# Side-chain swaps in a minibinder for a HEAT repeat protein

The starting design is a 63-residue minibinder that rests its second and third helices against a mostly helical face of its target, a bacterial PBS lyase HEAT domain repeat-containing protein.

Target sequence: MPLLKDPEVEVRLAAARALEKLEAAESLEEIFDRLKRGDRATKVAAIYAMGRIGGAKVLPVLFYCAGRSEVDIKSAAIRVLGEVELPEAVPVILEKLDDPAPEVRAFAIEALGHYRDPALVPRLLPFLEANDGMIDAEAALALGRIGDASLAEPLMRLIDSPHERTRAAAATALSLLP

Starting design: MTEKEKVEKAAKEAKERIDELAKNEEERKDGYDQVDKLLKDSGILSLEIFISSLEVVIRFLRL

Co-folded model of the target and the binder:
């Protein structure tokens, strides 16, 4: 029963948000247990659930998961770290740009793009030269999301890539530039 | 104590705790690797987040 502009409704909405935060704290304990005891699919689902909780309180557990050797576990953690958009996550994501697994590197590039921070541009630019149809495409999309006007020339060079995915990513990224 | 000294002390204590709690060499090495990764980023992370992240590493060993 929505009662817009009702002061008692406003108080109830504030109380509901406070209760949701308390339930999120209790849910974090359940998520921790699933990460410890669950099978691989349960662990991955728990990592995504931390993204729905959000806030700095999930960072320590996400950092632990990003440090795991299992590609699916660390990839899920990196994706969620991109979604939480907390500055403290950036150094952990940056470390994953050097991960031996190409899938992990691609997710790290995608995650950094969500931050839309021009200071990340120099770190992402070299990946445009990967020439693999995967890393270079992800870098183009991430740089496009950041939207620095200086990116037009480097992205235009990818329009002629032999890889369709890279050509499409470059075109999309150019359309996002101011 | 400087923040760098606090970071180093906390990491040393975490490794000592890992030595006490790890069930086997694989767990000990994994815990050490996690601490070393956090140390690599320690200059950028707040001290609070760094400490909490070490506590998570320990907590996973205790269960």
């Amino acid at each position: 029963m929505p009662l817009l502009k009702d002061p008692e409704v406003e108080v109830r909405l504030a109380a509901a948000r406070a209760l949701e935060k308390l339930e999120a704290a209790e849910s974090l304990e359940e998520i921790f247990d699933r990460l410890k005891r669950g099978d691989r699919a349960t662990k991955v689902a728990a990592i995504y659930a931390m993204g729905r909780i959000g806030g700095a309180k999930v960072l320590p557990v996400l950092f632990y998961c990003a440090g795991r050797s299992e590609v699916d576990i660390k990839s899920a953690a990196i994706r969620v770290l991109g979604e939480v958009e907390l500055p403290e996550a950036v150094p952990v994501i940056l470390e994953k740009l050097d991960d031996p697994a190409p899938e992990v590197r691609a997710f790290a590039i995608e995650a950094l793009g969500h931050y839309r921070d021009p200071a990340l541009v120099p770190r992402l630019l070299p990946f445009l030269e990967a020439n693999d149809g995967m890393i270079d495409a992800e870098a183009a999309l991430a740089l496009g999301r950041i939207g620095d006007a200086s990116l037009a020339e480097p992205l235009m060079r990818l329009i002629d890539s032999p890889h369709e995915r890279t050509r499409a990513a470059a075109a999309t990224a150019l359309s996002l530039l101011p | 104590m400087t923040e760098k000294e606090k970071v180093e002390k906390a990491a040393k204590e975490a490794k000592e705790r890992i030595d006490e709690l790890a069930k086997n060499e694989e767990e000990r090495k994994d815990g050490y690797d996690q601490v070393d990764k956090l140390l690599k980023d320690s200059g950028i992370l707040s001290l609070e987040i760094f400490i909490s992240s070490l506590e998570v590493v320990i907590r996973f060993l205790r269960l």

Binder helix 2 lies by target Y64, G67 and R68, while helix 3 covers target F32, P60 and F63. All structures and binding outcomes here are computed, not measured. Each mutant is compared with the incumbent, the best design so far.

## 1. Q34->N

Binder Q34, in helix 2, touches target Y64 and G67 and hydrogen-bonds to the Y64 backbone. Does asparagine enhance predicted binding?

Result: No, it is about the same. N34 keeps only the Y64 packing, suggesting that the hydrogen bond contributes little.

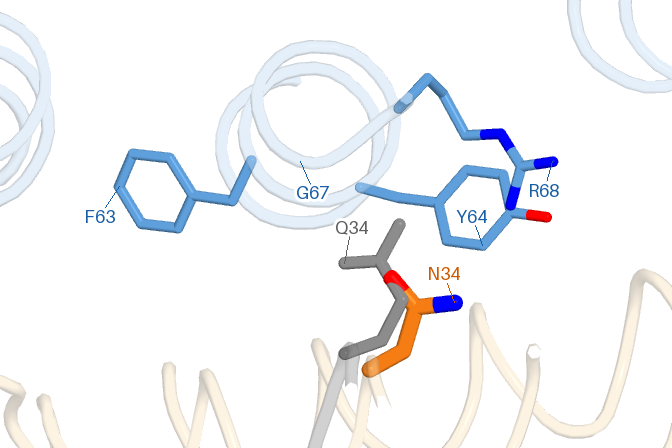
Q34->N, with the old side chain gray, the new one orange, and target F63, Y64, G67 and R68 blue. Only one of the repeated predictions is pictured each time, with dashes for its possible hydrogen bonds; the text counts only contacts that most of the models share.

## 2. V56->S

Binder V56, in helix 3, sits against target P60, V61 and Y64. Is predicted binding worse or better with serine?

Result: Worse. No reliable pose emerges, probably because small, polar serine cannot replace valine's hydrophobic packing.

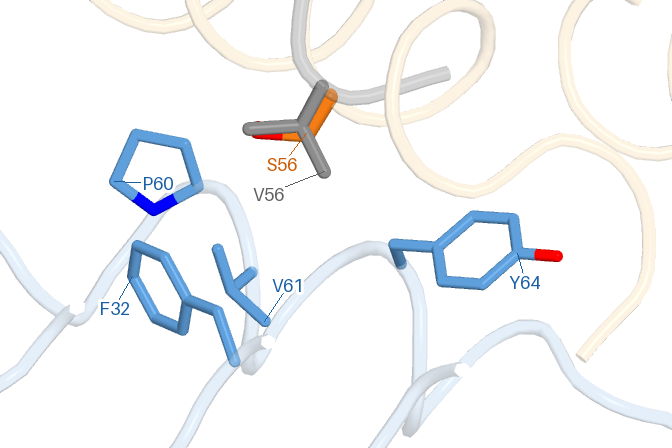
V56->S beside target F32, P60, V61 and Y64.

## 3. V56->L

Leucine replaces the same valine against target P60, V61 and Y64. Is this mutant a weaker or stronger predicted partner?

Result: Far weaker, it appears. Its placement is uncertain. Leucine is also hydrophobic, so the site seems to select for size and shape.

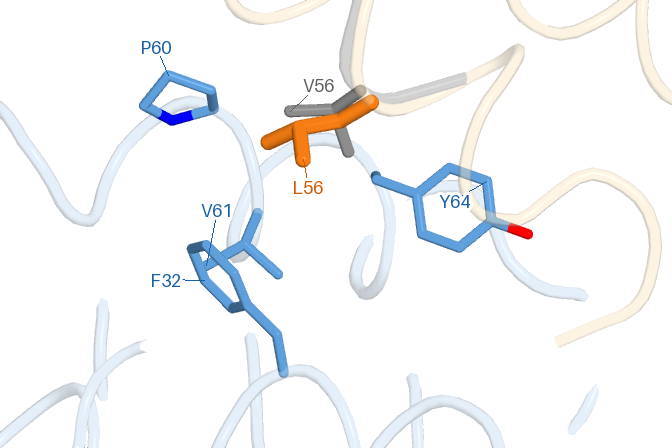
V56->L beside target F32, P60, V61 and Y64.

## 4. S53->N

Binder S53, in helix 3, touches target P60. Does asparagine enhance predicted binding?

Result: No, it reduces it. The model settles on no convincing arrangement, perhaps because there is little room beside the proline.

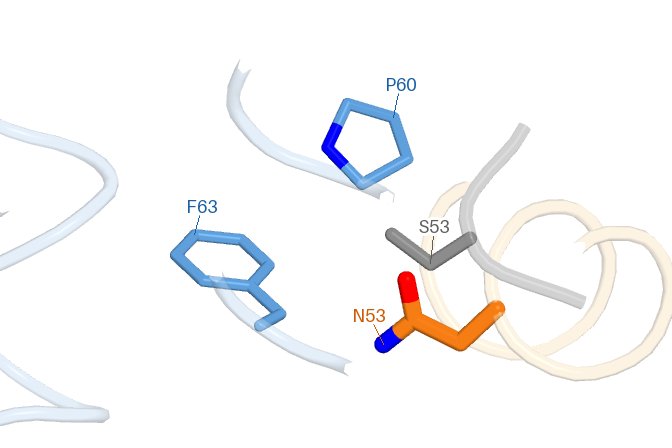
S53->N near target P60 and F63.

## 5. S53->W

Tryptophan puts a large ring where binder S53 meets target P60. Is predicted binding worse or better?

Result: Much worse. The pose is again unreliable, and the greater loss with greater bulk suggests crowding.

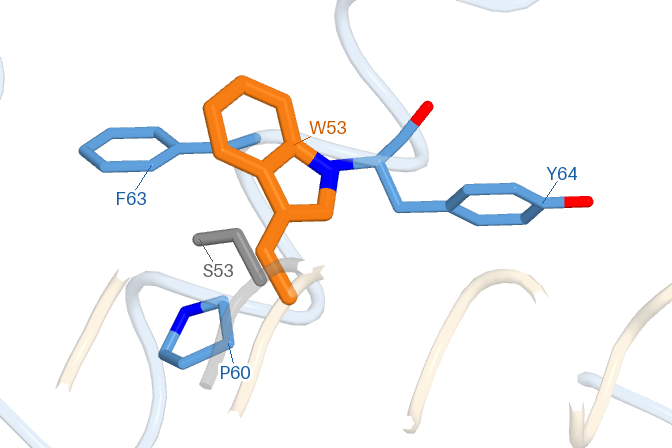
S53->W near target P60, F63 and Y64.

## 6. K37->F

Binder K37, in helix 2, hydrogen-bonds to the target's G67 backbone and lies near its K96. Does phenylalanine make a weaker or stronger predicted partner?

Result: Stronger, it appears, and this mutant becomes the incumbent. F37 contacts target A66, G67, V92 and K96, while binder L38 and K40 reach target F63 and E95, respectively. Added packing and relief of lysine–lysine repulsion may both help.

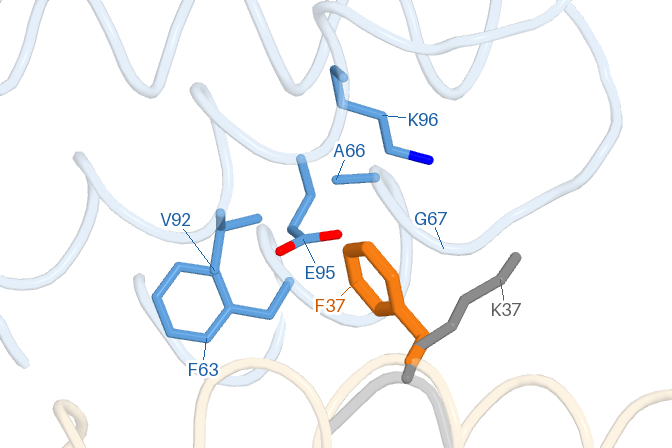
K37->F among target A66, G67, V92 and K96.

## 7. S53->D

Aspartate brings a negative charge to binder S53's place against target P60. Does it enhance predicted binding?

Result: No, it sharply reduces it. No dependable pose is found. The cost of burying a charge may add to that of extra bulk.

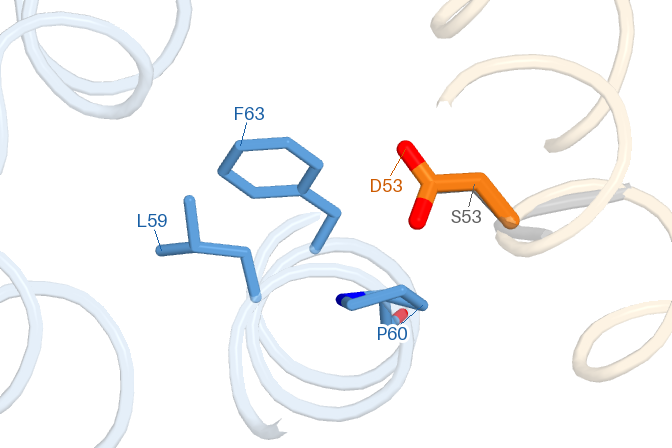
S53->D laid onto the earlier design's pose, near target L59, P60 and F63.

## 8. R59->S

Binder R59, in helix 3, forms a salt bridge with target E29 and leans on F32. Is predicted binding worse or better with serine?

Result: Worse. The binder adopts a different pose, where S59 touches target K36 and hydrogen-bonds to target K43 and the L35 backbone. Arginine's reach and charge may help set the original orientation.

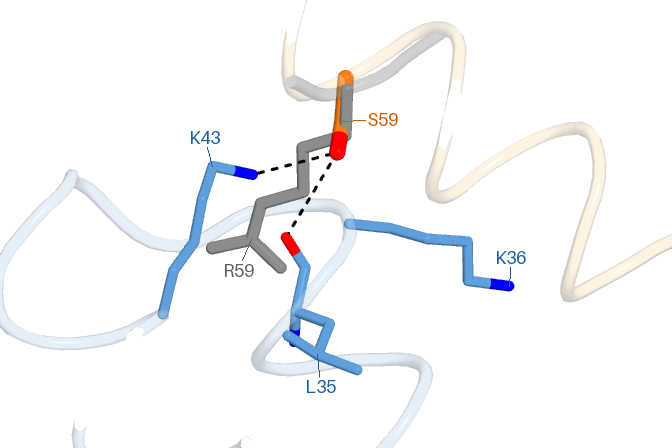
R59->S with the old binder laid onto the new pose, near target L35, K36 and K43.

## 9. Q34->L

Leucine removes the amide of binder Q34, which contacts target Y64 and G67. Is this mutant a weaker or stronger predicted partner?

Result: Much weaker, it appears, with no trustworthy pose. Since asparagine manages without the hydrogen bond, leucine's bulky, forked end may be the problem.

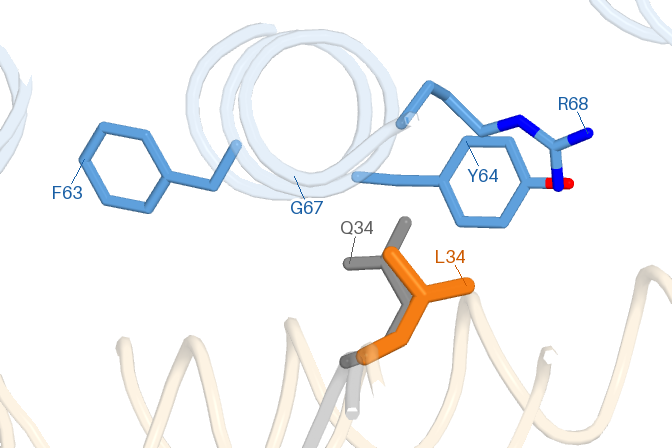
Q34->L beside target F63, Y64, G67 and R68.

## 10. F60->I

Binder F60, in helix 3, touches target F32, L35, K36 and Y64, and its backbone hydrogen-bonds to K36. Does isoleucine enhance predicted binding?

Result: Yes, and the swap joins K37->F in the incumbent. I60 keeps these contacts except L35. Binder E27 gains a salt bridge to target K36 and binder D41 meets target E95, while binder L38 leaves target F63. The smaller side chain may let the helices settle better.

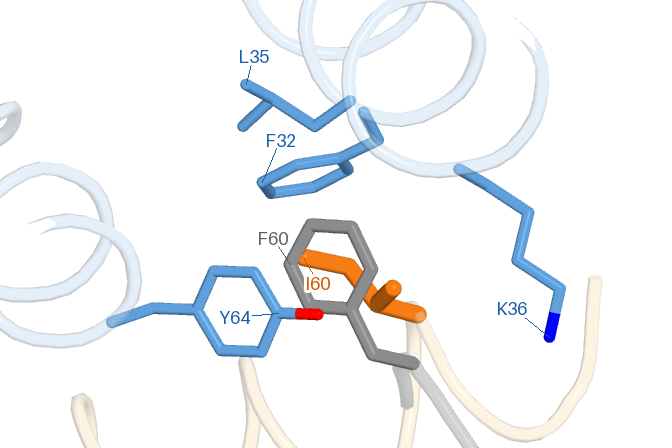
F60->I among target F32, L35, K36 and Y64.

## 11. F37->L

Binder F37 spans target A66, G67, V92 and K96. Is predicted binding worse or better with leucine?

Result: Worse. L37 reaches only G67. Binder Q34 gains a hydrogen bond to that residue's backbone, but binder K40 and D41 lose their packing around target P91 and E95. The broad ring seems to matter beyond simply removing lysine's charge.

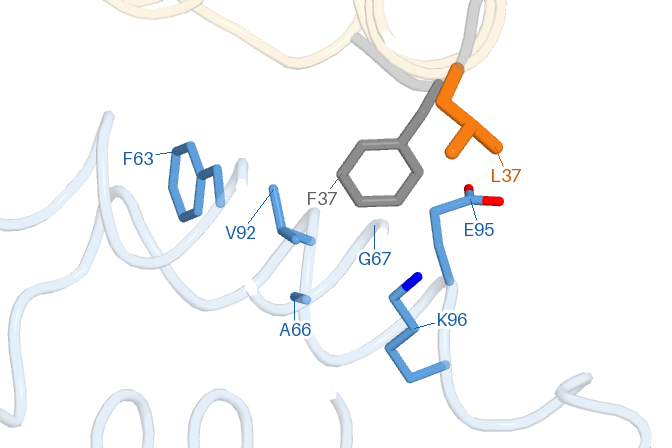
F37->L among target A66, G67, V92 and K96.

## 12. D30->E

Binder D30, in helix 2, forms a salt bridge with R68 in a target loop. Does glutamate make a weaker or stronger predicted partner?

Result: Apparently neither. The bridge persists, probably because flexible side chains can accommodate the extra length.

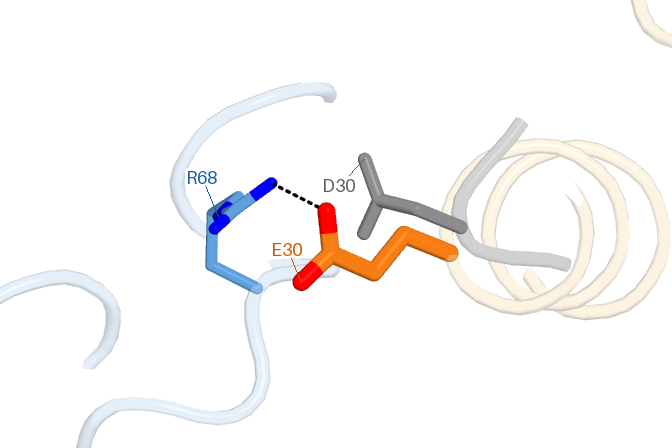
D30->E beside target R68.

## 13. I49->L

Binder I49, in helix 3, rests on target F63 and E88. Does leucine enhance predicted binding?

Result: Yes, and the swap is carried forward. L49 keeps those neighbors and adds target L59 and P60. Branching farther from the backbone likely extends its reach across this hydrophobic patch.

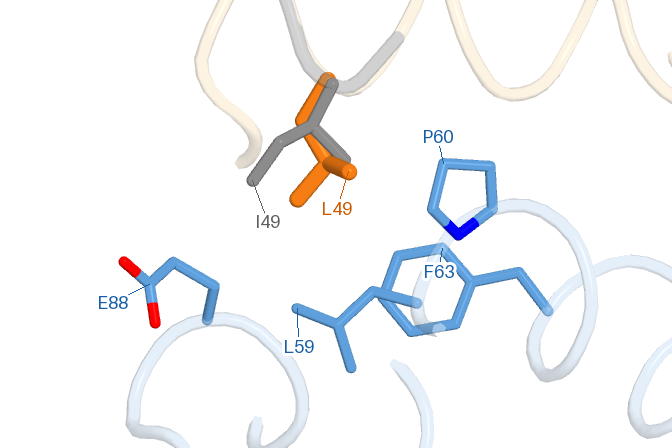
I49->L among target L59, P60, F63 and E88.

## 14. D41->F

Binder D41, in helix 2, touches target P91 and the similarly charged E95. Is predicted binding worse or better with phenylalanine?

Result: Better, giving a new incumbent. F41 covers target P91, V92 and E95. Target E95 also gains packing from binder F37 and a salt bridge with binder K40. Binder L38 loses target F63, a contact regained with I49->L. Trading charge repulsion for nonpolar packing plausibly explains the gain.

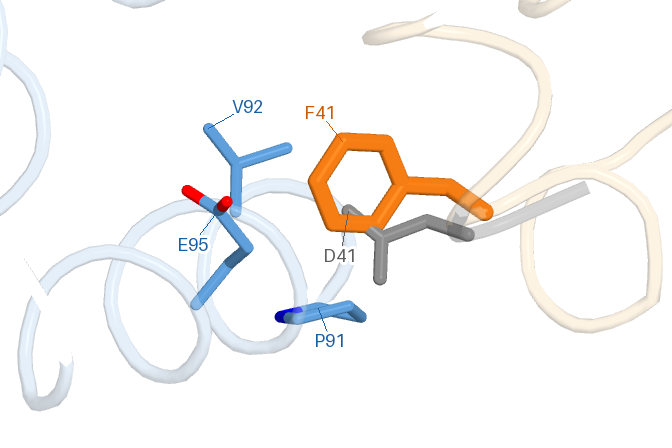
D41->F against target P91, V92 and E95.

## 15. L45->K

Binder L45, in the loop between helices 2 and 3, touches target F63. Does lysine make a weaker or stronger predicted partner?

Result: Weaker, it appears. K45 still touches F63, so contacts alone do not explain the loss. A charge may be costly beside this hydrophobic surface.

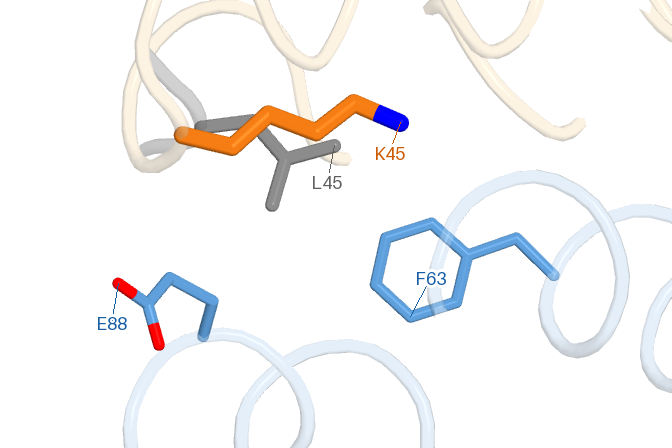
L45->K near target F63 and E88.

## 16. D30->A

Alanine removes the carboxylate that pairs binder D30 with target R68. Does this enhance predicted binding?

Result: No, it is essentially unaltered. A30 makes no lasting target contact, and binder R59 loses its bridge to target E29. Both salt bridges seem dispensable, perhaps because water competes for the charges.

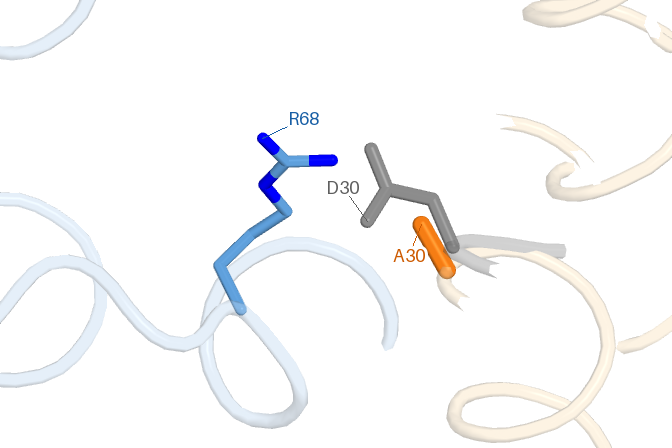
D30->A beside target R68.

## 17. Q34->M

Binder Q34 still lies against target Y64 and G67, hydrogen-bonded to the Y64 backbone. Is predicted binding worse or better with methionine?

Result: Neither; about unchanged. M34 keeps the packing without the hydrogen bond. Binder F37 loses target V92, and binder R59 its bridge to target E29. A flexible, unbranched chain may fit where leucine does not.

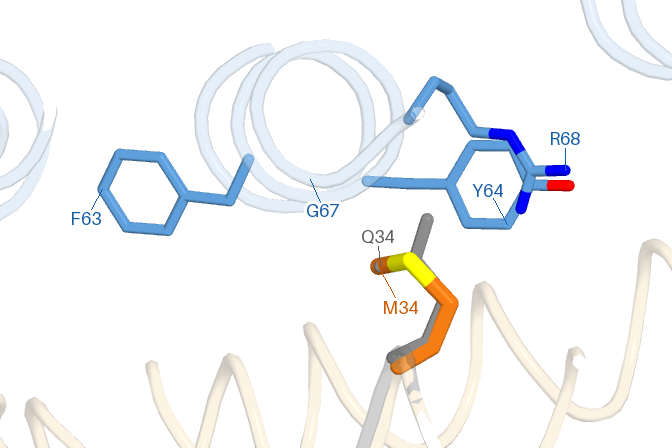
Q34->M beside target F63, Y64, G67 and R68.

## 18. F37->Y

Binder F37 now contacts target A66, G67, V92, E95 and K96. Does tyrosine make a weaker or stronger predicted partner?

Result: Apparently neither, so the incumbent stays. Y37 retains A66, G67 and K96, suggesting that either ring supplies enough packing.

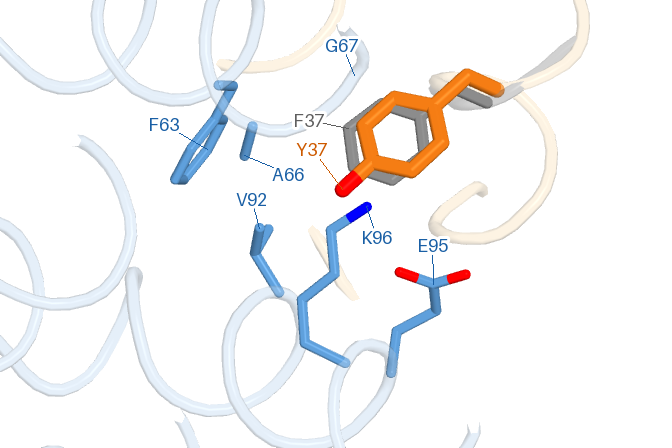
F37->Y among target A66, G67, V92, E95 and K96.

## What the target wants from a binder

The best design carries K37->F/D41->F/I49->L/F60->I. It has a confidently modelled interface and is predicted to bind far better than the start.

Final design: MTEKEKVEKAAKEAKERIDELAKNEEERKDGYDQVDFLLKFSGILSLELFISSLEVVIRILRL

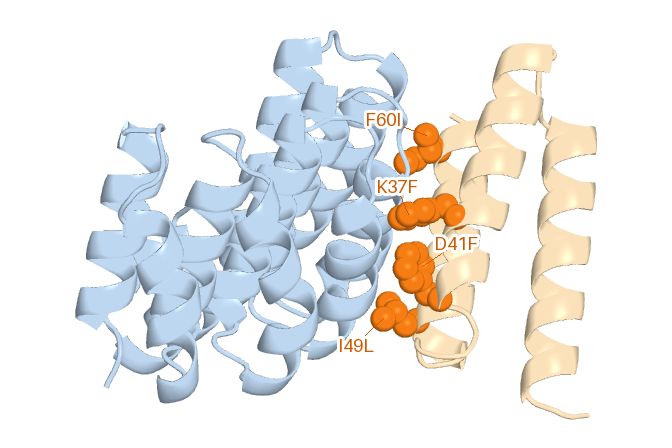
The final complex, with the target pale blue, the binder pale orange and side chains that differ from the start as orange spheres.

On binder helix 2, the predictions favor aromatic rings: phenylalanine or tyrosine at 37, against target A66, G67 and K96, and phenylalanine at 41, against target P91, V92 and E95. Binder position 30 is permissive, and 34 accepts glutamine, asparagine or methionine.

Along the binder's loop and helix 3, they favor closely fitted aliphatic side chains: leucines at 45 and 49 by target F63, valine at 56 by target P60 and Y64, and isoleucine at 60 by target F32. A small serine suits binder position 53, and arginine suits 59, perhaps more for its packing than its salt bridge.

The predictions argue against charges at binder positions 37 and 41 that match nearby target charges, leucine at 34, 37 or 56, lysine at 45, larger residues at 53, and serine at 56 or 59.